The target is an AbiEi antitoxin C-terminal domain-containing protein from Agromyces, and the sequence used may be a single domain of it. The binder is a helical minibinder of 69 residues.

Target sequence: MARLPAVLGTDDLPLAELSAARLDGELFRLGAGWCPIDEPDLPALRAAAVGPRRPPPMIIERRSAAWVHGALPRPPQVAEYCVPHESRVAVRTDPGCVVREVAIDASDIAEYGGVRCTTVERTVFDLVRDVAADEEATIEIVRTLFTAAPWARHPVHRRVSSAHRLPHRAVALRRLAGALAA

Starting binder: MARRRSRRRLRAQRFARIYNRAKKMSKSEARAFIRQRRRLIEERSGRMTPEVYRALLDDLDELERIFSR

Here is the predicted structure of the unmutated complex.
């Protein structure tokens, strides 16, 4: 018997069957997928819902990681991933995702059943330095992450403050101050 | 029509998935895992029809019996 994955899509059942099961309450919606009603809505389930669909094993980052960690009500429409610079990965952009190459090591990566996601600390570090993102929205996401993971507050601030030649440090410190003042 | 067959497939596949995950655990871990799933279903009972709710609880009763031996 084929195993039922934690997050279902149209590769598993026709859309009409997924929709009917949701209306009966056997499934609930999570991101673009459907989950059995007995699955907890925790980072492992969310990582499965937004994780890369095919090789290479990309790392969920920035706003997609913020959603995995529970800081957003919905995943961003465009999924955000990264790969390490040293990977030999040919980056292919599917519709609905962007991929960037970054400096990252194992201490910044959490795993959820084979799906890789940035840790809360690295997620905050990336978000506060993302100058293209709306500042007020970023502060709110970071505030929510810090409420759920208060142990990350000092390490992230220390990392931003002490990193040698860190791009966008002033922006990052301002956003951190806004998130910590609440 | 297809809805009834799909519901039976989902139920059977969910049972098998829980069973296969639980059998890889110690007995105490398996029982805790099944009880966590029961608590979620009970908390979410308002989201489902009475028929789906009862079927899910019956399946969890059977799984708990299996892993209590």
């Amino acid at each position: 018997m084929a195993r039922l994955p934690a997050v279902l899509g149209t590769d598993d059942l026709p859309l009409a069957e997924l929709s009917a099961a949701r209306l009966d309450g056997e499934l609930f919606r999570l991101g673009a997928g459907w989950c059995p009603i007995d699955e907890p809505d925790l980072p492992a389930l969310r990582a499965a819902a937004v994780g890369p669909r095919r090789p290479p094993p990309m790392i969920i980052e920035r706003r997609s990681a913020a959603w995995v960690h529970g800081a957003l009500p919905r995943p961003p429409q465009v999924a955000e991933y990264c790969v390490p610079h040293e990977s030999r990965v040919a980056v292919r952009t599917d519709p609905g995702c962007v991929v960037r190459e970054v400096a990252i090591d194992a201490s910044d990566i959490a795993e959820y059943g084979g799906v890789r996601c940035t840790t809360v600390e690295r997620t905050v570090f990336d978000l506060v330095r993302d100058v293209a993102a709306d500042e007020e929205a970023t502060i709110e996401i970071v505030r929510t992450l810090f409420t759920a993971a208060p142990w990350a507050r000092h390490p992230v601030h220390r990392r931003v403050s002490s990193a040698h030649r860190l791009p966008h440090r002033a922006v990052a410190l301002r956003r951190l101050a806004g998130a910590l003042a609440a | 029509m297809a809805r009834r067959r799909s519901r039976r497939r989902l139920r059977a596949q969910r049972f098998a998935r829980i069973y296969n995950r639980a059998k890889k655990m110690s007995k105490s871990e398996a029982r805790a895992f099944i009880r966590q799933r029961r608590r979620l279903i009970e908390e979410r009972s308002g989201r489902m029809t009475p028929e789906v709710y009862r079927a899910l609880l019956d399946d969890l009763d059977e799984l708990e019996r299996i892993f209590s031996r």

The site on the target is largely acidic. A helix supplies E17 and D24, one loop carries E26, and another runs through I37, D38, E39 and P40. M1, L4, L13, L27 and F28 add nonpolar surface. All structures and binding effects here come from computation, not measurement.

## Round 1: R44S

As far as binding the target goes, R44S is predicted to be detrimental. In the binder's second helix, R44 hydrogen bonds to the backbone of target I37 and E39 and lies against I37. Serine keeps the I37 contact but loses the hydrogen bonds, and binder R37 loses its salt bridge to target D38. Serine is probably too short to reach the loop's backbone as arginine does. R44 stays.

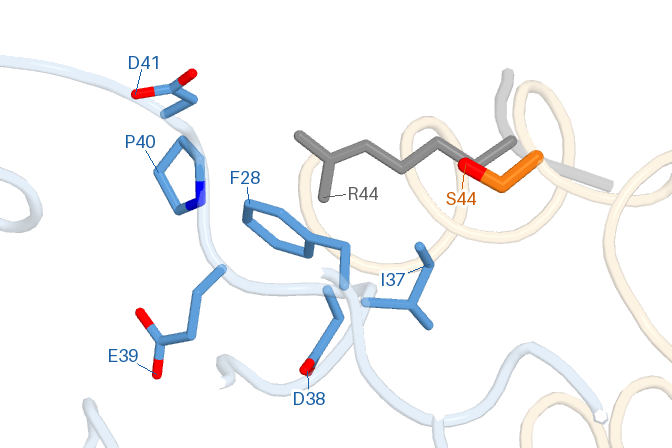
R44S beside target I37, D38, E39 and P40, with the old side chain in gray, the new one in orange and target residues in blue. These views use one predicted model apiece and draw its polar contacts as dashes; the text goes by what most predictions agree on, which may be fewer bonds.

## Round 2: Q13D

Predicted binding strength for the Q13D variant seems higher than for the running best. Q13, in the binder's first helix, simply rests against target L4. Aspartate keeps that contact and adds a hydrogen bond to the L4 backbone, while binder R9 also comes to touch L4. A few contacts elsewhere lapse, but a firmer hold on the target's N-terminal segment plausibly outweighs them. Q13D is carried forward.

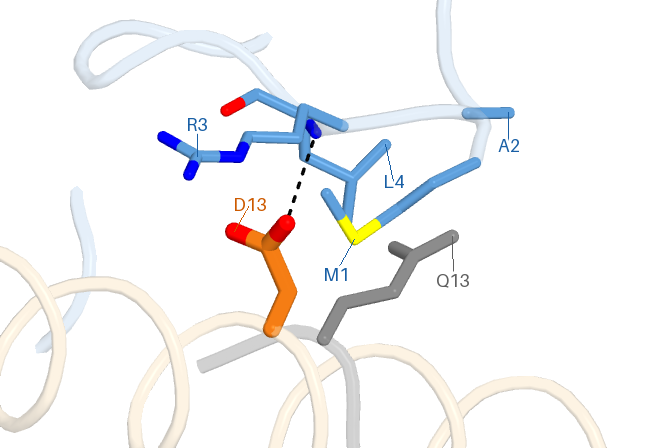
Q13D with target M1, A2, R3 and L4.

## Round 3: A2Y

Given A2Y, the model would expect binding that is essentially unaltered. Binder A2, at the start of the first helix, only grazes target E17, and the much larger tyrosine does no more. The position appears too peripheral for added bulk to matter, and alanine stays.

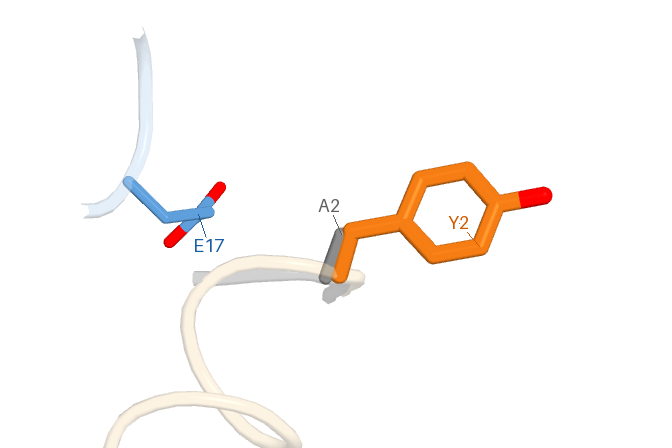
A2Y near target E17.

## Round 4: L10Y and R14S

Against the target, the variant with L10Y and R14S is predicted to perform worse than the running best. Both mutations are in the binder's first helix. L10 sits against target L13 and L27, whereas tyrosine meets E26, L27 and P36. R14 forms a salt bridge with target E26 and touches D38, whereas serine makes no lasting contact.

Binder R17 gains a salt bridge to target D38, yet the variant still falls short. Removing a positive charge between acidic residues is a likely cause, though this round cannot separate the mutations. Neither is kept.

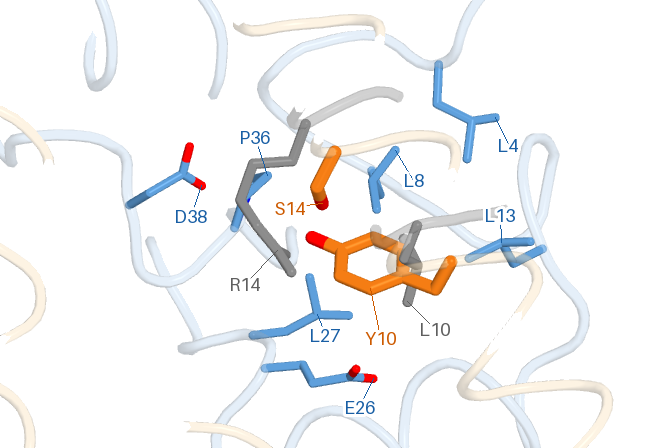
L10Y and R14S with target L13, E26, L27, P36 and D38.

## Round 5: R7K

For binding to the target, R7K is computed to be neutral. From the binder's first helix, R7 forms salt bridges with target D24 and E26. Lysine retains only the D24 pairing, and binder S6 picks up a hydrogen bond to target E17. The link from this position to E26 seems dispensable. The running best keeps R7.

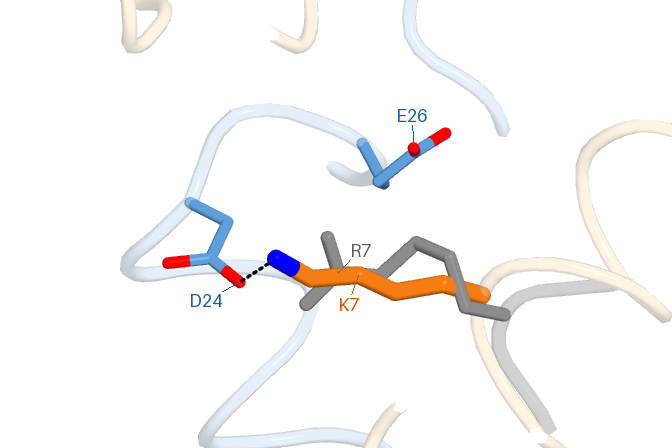
R7K with target D24 and E26.

## Round 6: V52N

Modelled binding strength for the V52N variant seems lower than for the running best. V52, in the binder's third helix, nestles against target D24 and E26. Asparagine hydrogen bonds to E26 and to the D24 backbone, while binder L10 loses touch with target L27. Polar groups must shed water to pair up, so the new bonds may not repay the loss of valine's snug nonpolar fit. V52 stays.

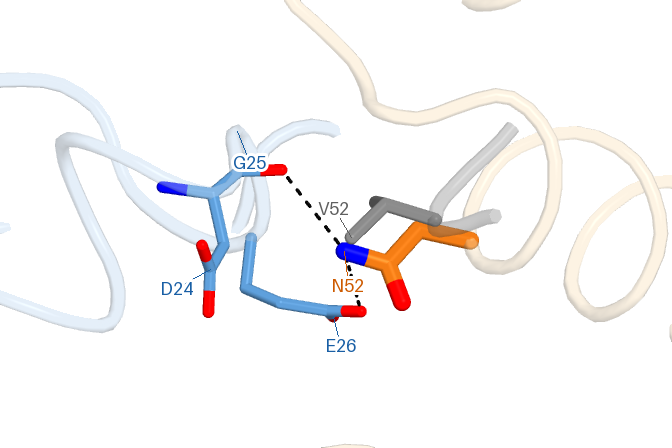
V52N with target D24, G25 and E26.

## Round 7: R9Y

With R9Y, the model would expect binding to be about the same. Binder R9, in the first helix, leans on target L4 without forming a salt bridge, and tyrosine makes the same contact. Either side chain seems able to cover this nonpolar spot. The mutation is not adopted.

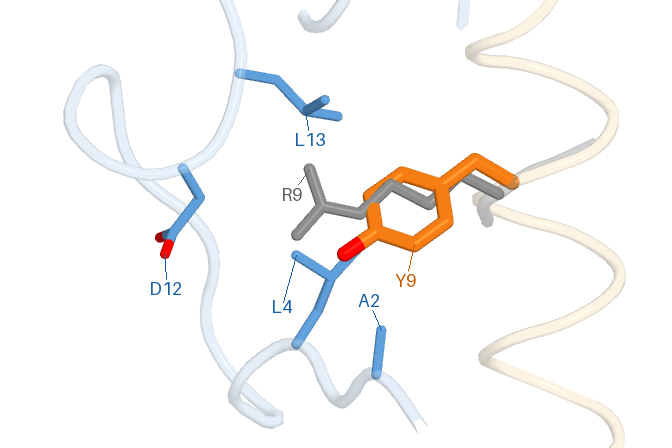
R9Y with target A2, L4, D12 and L13.

## Round 8: A2R and R7Y

Against the target, the variant with A2R and R7Y is expected to perform on par with the running best. Arginine at binder position 2 brushes target D11 and D12 instead of E17. Tyrosine at binder position 7 gives up the salt bridges to target D24 and E26, but spreads across E17, A20, A21, D24 and E26, with hydrogen bonds to E17 and D24. This broader footprint brings no predicted gain, and neither mutation is kept.

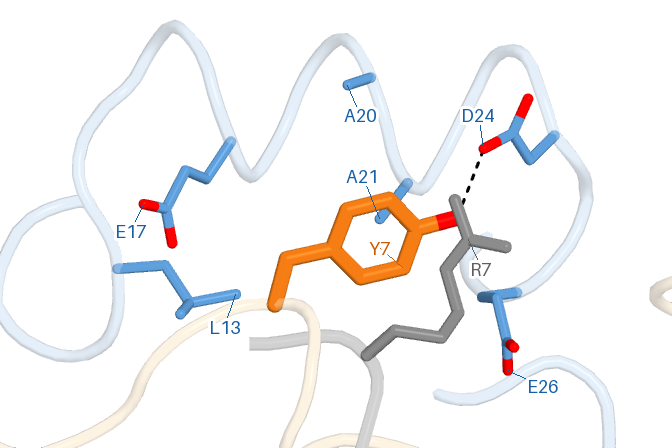
R7Y with target E17, A20, A21, D24 and E26.

## Round 9: R14W

As far as predicted binding goes, R14W is detrimental. Tryptophan still touches target D38 and even hydrogen bonds to it, but the salt bridge from binder R14 to target E26 is gone. With the mutation now made alone, the result suggests that bulk and a hydrogen bond cannot replace a flexible, positive side chain here. R14 stays.

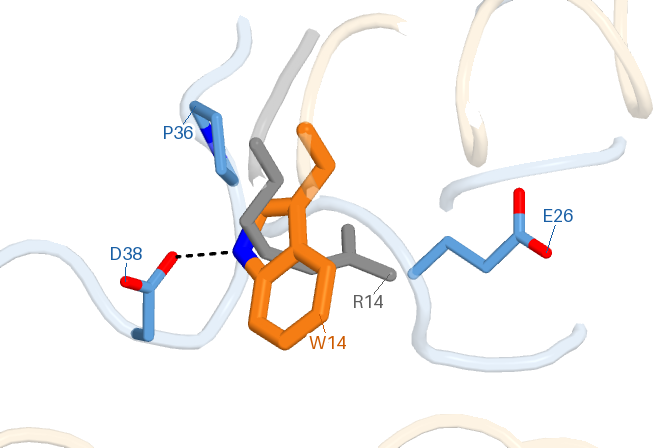
R14W with target E26, P36 and D38.

## Round 10: R7N

Computed binding strength for the R7N variant seems level with the running best. Asparagine loses the salt bridges from binder R7 to target D24 and E26 and finds no stable contact in their place. The contacts do not explain why this costs so little. Taken with the lysine and tyrosine variants, it suggests that position 7 contributes less than its salt bridges imply. R7 is retained.

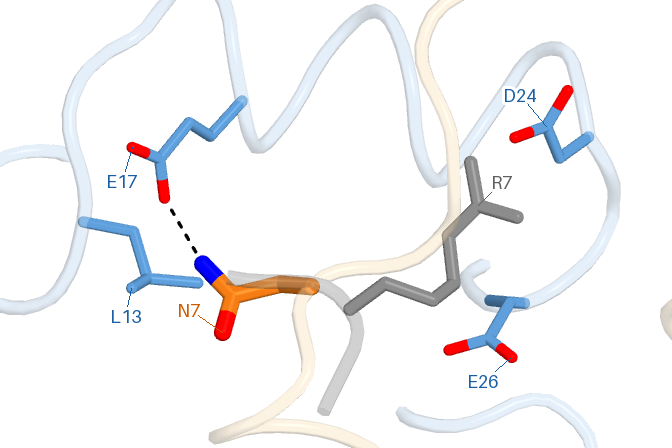
R7N with target L13, E17, D24 and E26.

## Round 11: A2N

Given A2N, the model would expect little or no change in binding. Asparagine at binder position 2 only skims target E17, as alanine does, which again fits a position on the fringe of the interface. The running best is unchanged.

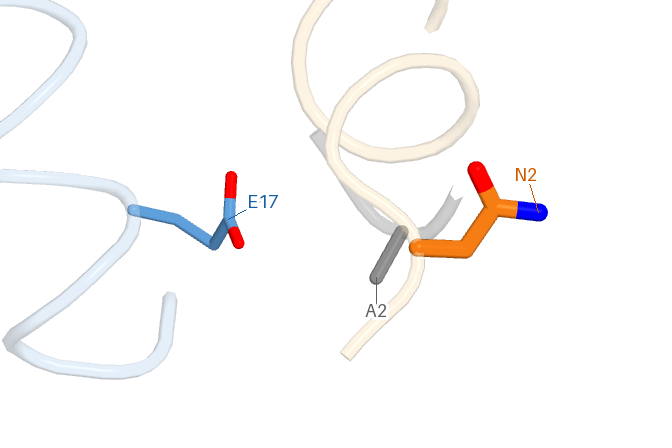
A2N near target E17.

## Round 12: L40K and T49Y

Against the target, the variant with L40K and T49Y is predicted to perform far worse than the running best. In the binder's second helix, lysine touches target D38 and P40 just as L40 does, without gaining a salt bridge. In the following binder loop, tyrosine preserves T49's contact with target D24, including the hydrogen bond between their backbones.

The losses appear elsewhere: binder R14 no longer pairs with target E26, and binder V52 leaves target D24. A subtle shift in fit may be responsible, but the contacts do not readily explain so large a drop, and neither mutation can be singled out. Both are discarded.

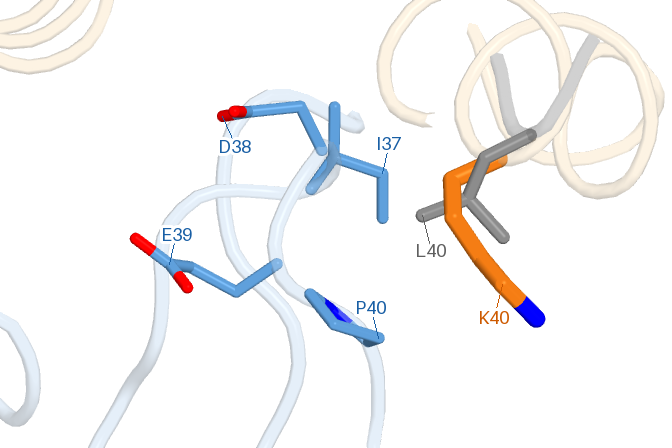
L40K with target I37, D38, E39 and P40.

## Round 13: D13L and R37K

For binding to the target, D13L together with R37K is predicted to be beneficial. Leucine at binder position 13 gives up aspartate's hold on target L4 and settles against M1, a good nonpolar match. Binder R9 now hydrogen bonds to the backbone of that methionine. In the binder's second helix, lysine keeps R37's salt bridge and backbone hydrogen bond with target D38, but loses the salt bridge to E39.

Position 13 may therefore have more than one useful way to engage the target's N-terminus, although the gain belongs to the pair. Both mutations are carried forward.

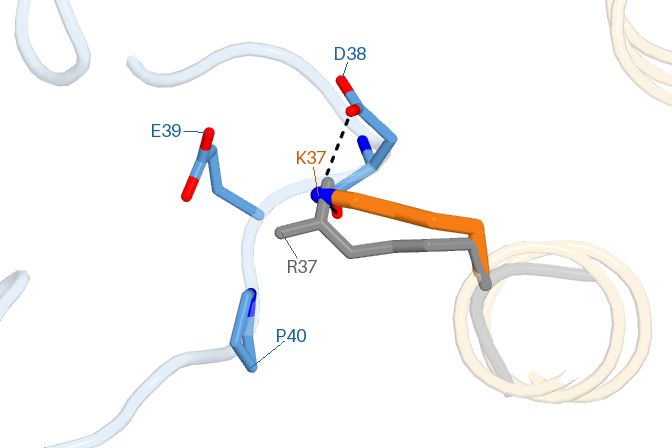
R37K with target D38, E39 and P40.

## Round 14: R14N and K37L

Predicted binding strength for the variant with R14N and K37L seems far lower than for the running best. Binder R14, which now lies against target L4 and D38, becomes an asparagine with no persistent contact. Leucine loses binder K37's salt bridge and hydrogen bond with target D38, making only glancing contact with I37 and D38. The binder also adopts a different pose. Removing both positive side chains near D38 probably unmoors it, though their separate shares are unknown. Neither mutation is kept.

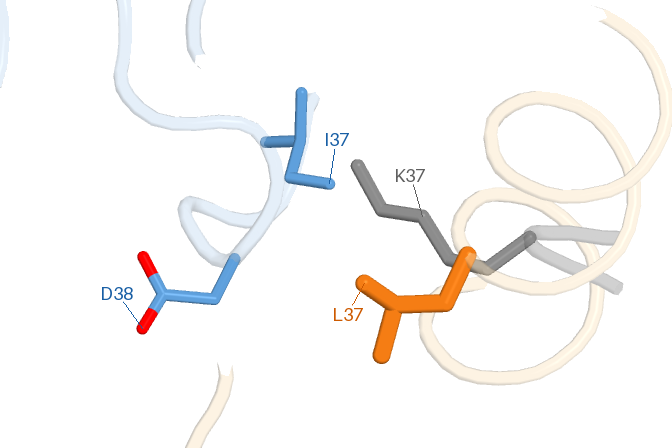
K37L with target I37 and D38, the old binder laid onto the new pose.

## Round 15: R9Y

Given R9Y on the updated running best, the model would expect binding that is about unaltered. Tyrosine trades binder R9's hydrogen bond to the target M1 backbone for contact with target L13. Nearby, binder R7 lets go of target A20, while binder A16 reaches target L4. These exchanges appear to balance, and R9 stays.

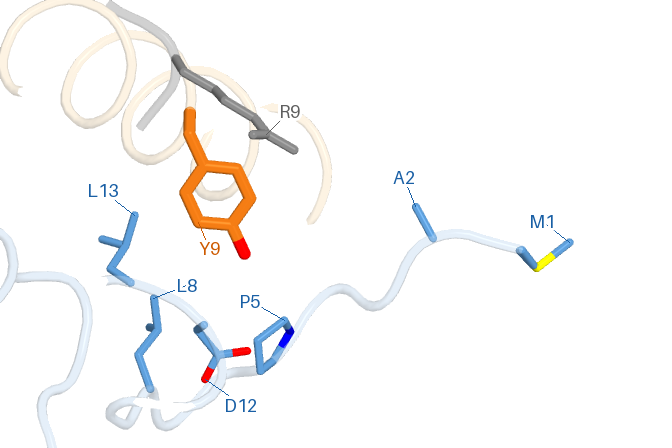
R9Y with target M1, D12 and L13.

## What the predictions favor

The best design overall comes from round 13 and differs from the start by Q13L and R37K. Its interface is confidently modelled, and it is predicted to bind far better than the starting binder.

Final binder: MARRRSRRRLRALRFARIYNRAKKMSKSEARAFIRQKRRLIEERSGRMTPEVYRALLDDLDELERIFSR

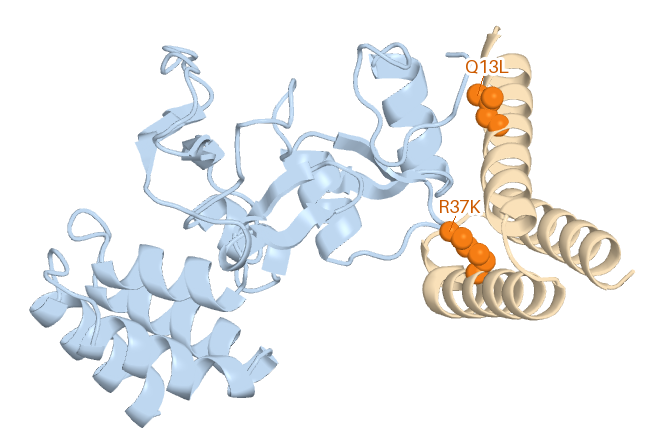
The whole final complex, with the target in pale blue, the binder in pale orange and the side chains that differ from the start as orange spheres.

The predictions favor long, positive side chains facing the target's loop from I37 to P40. Binder R44 bonds to that loop's backbone, and lysine or arginine at binder position 37 pairs with target D38. Arginine is also preferred at binder position 14, where every variant that replaces it fares worse, although its salt bridge to target E26 is absent from the final model. Binder R17 and R21 pair with target E39, but neither is tested by mutation.

Around these charges, the favored design places binder L13 against target M1, binder L10 against target L4 and L27, and a compact, nonpolar V52 against target D24 and E26. Binder positions 2, 7 and 9 tolerate every replacement tried, with no predicted gain. The predictions argue against serine at binder position 44, asparagine at 52, combining L40K with T49Y, and removing the positive charges at 14 and 37 together.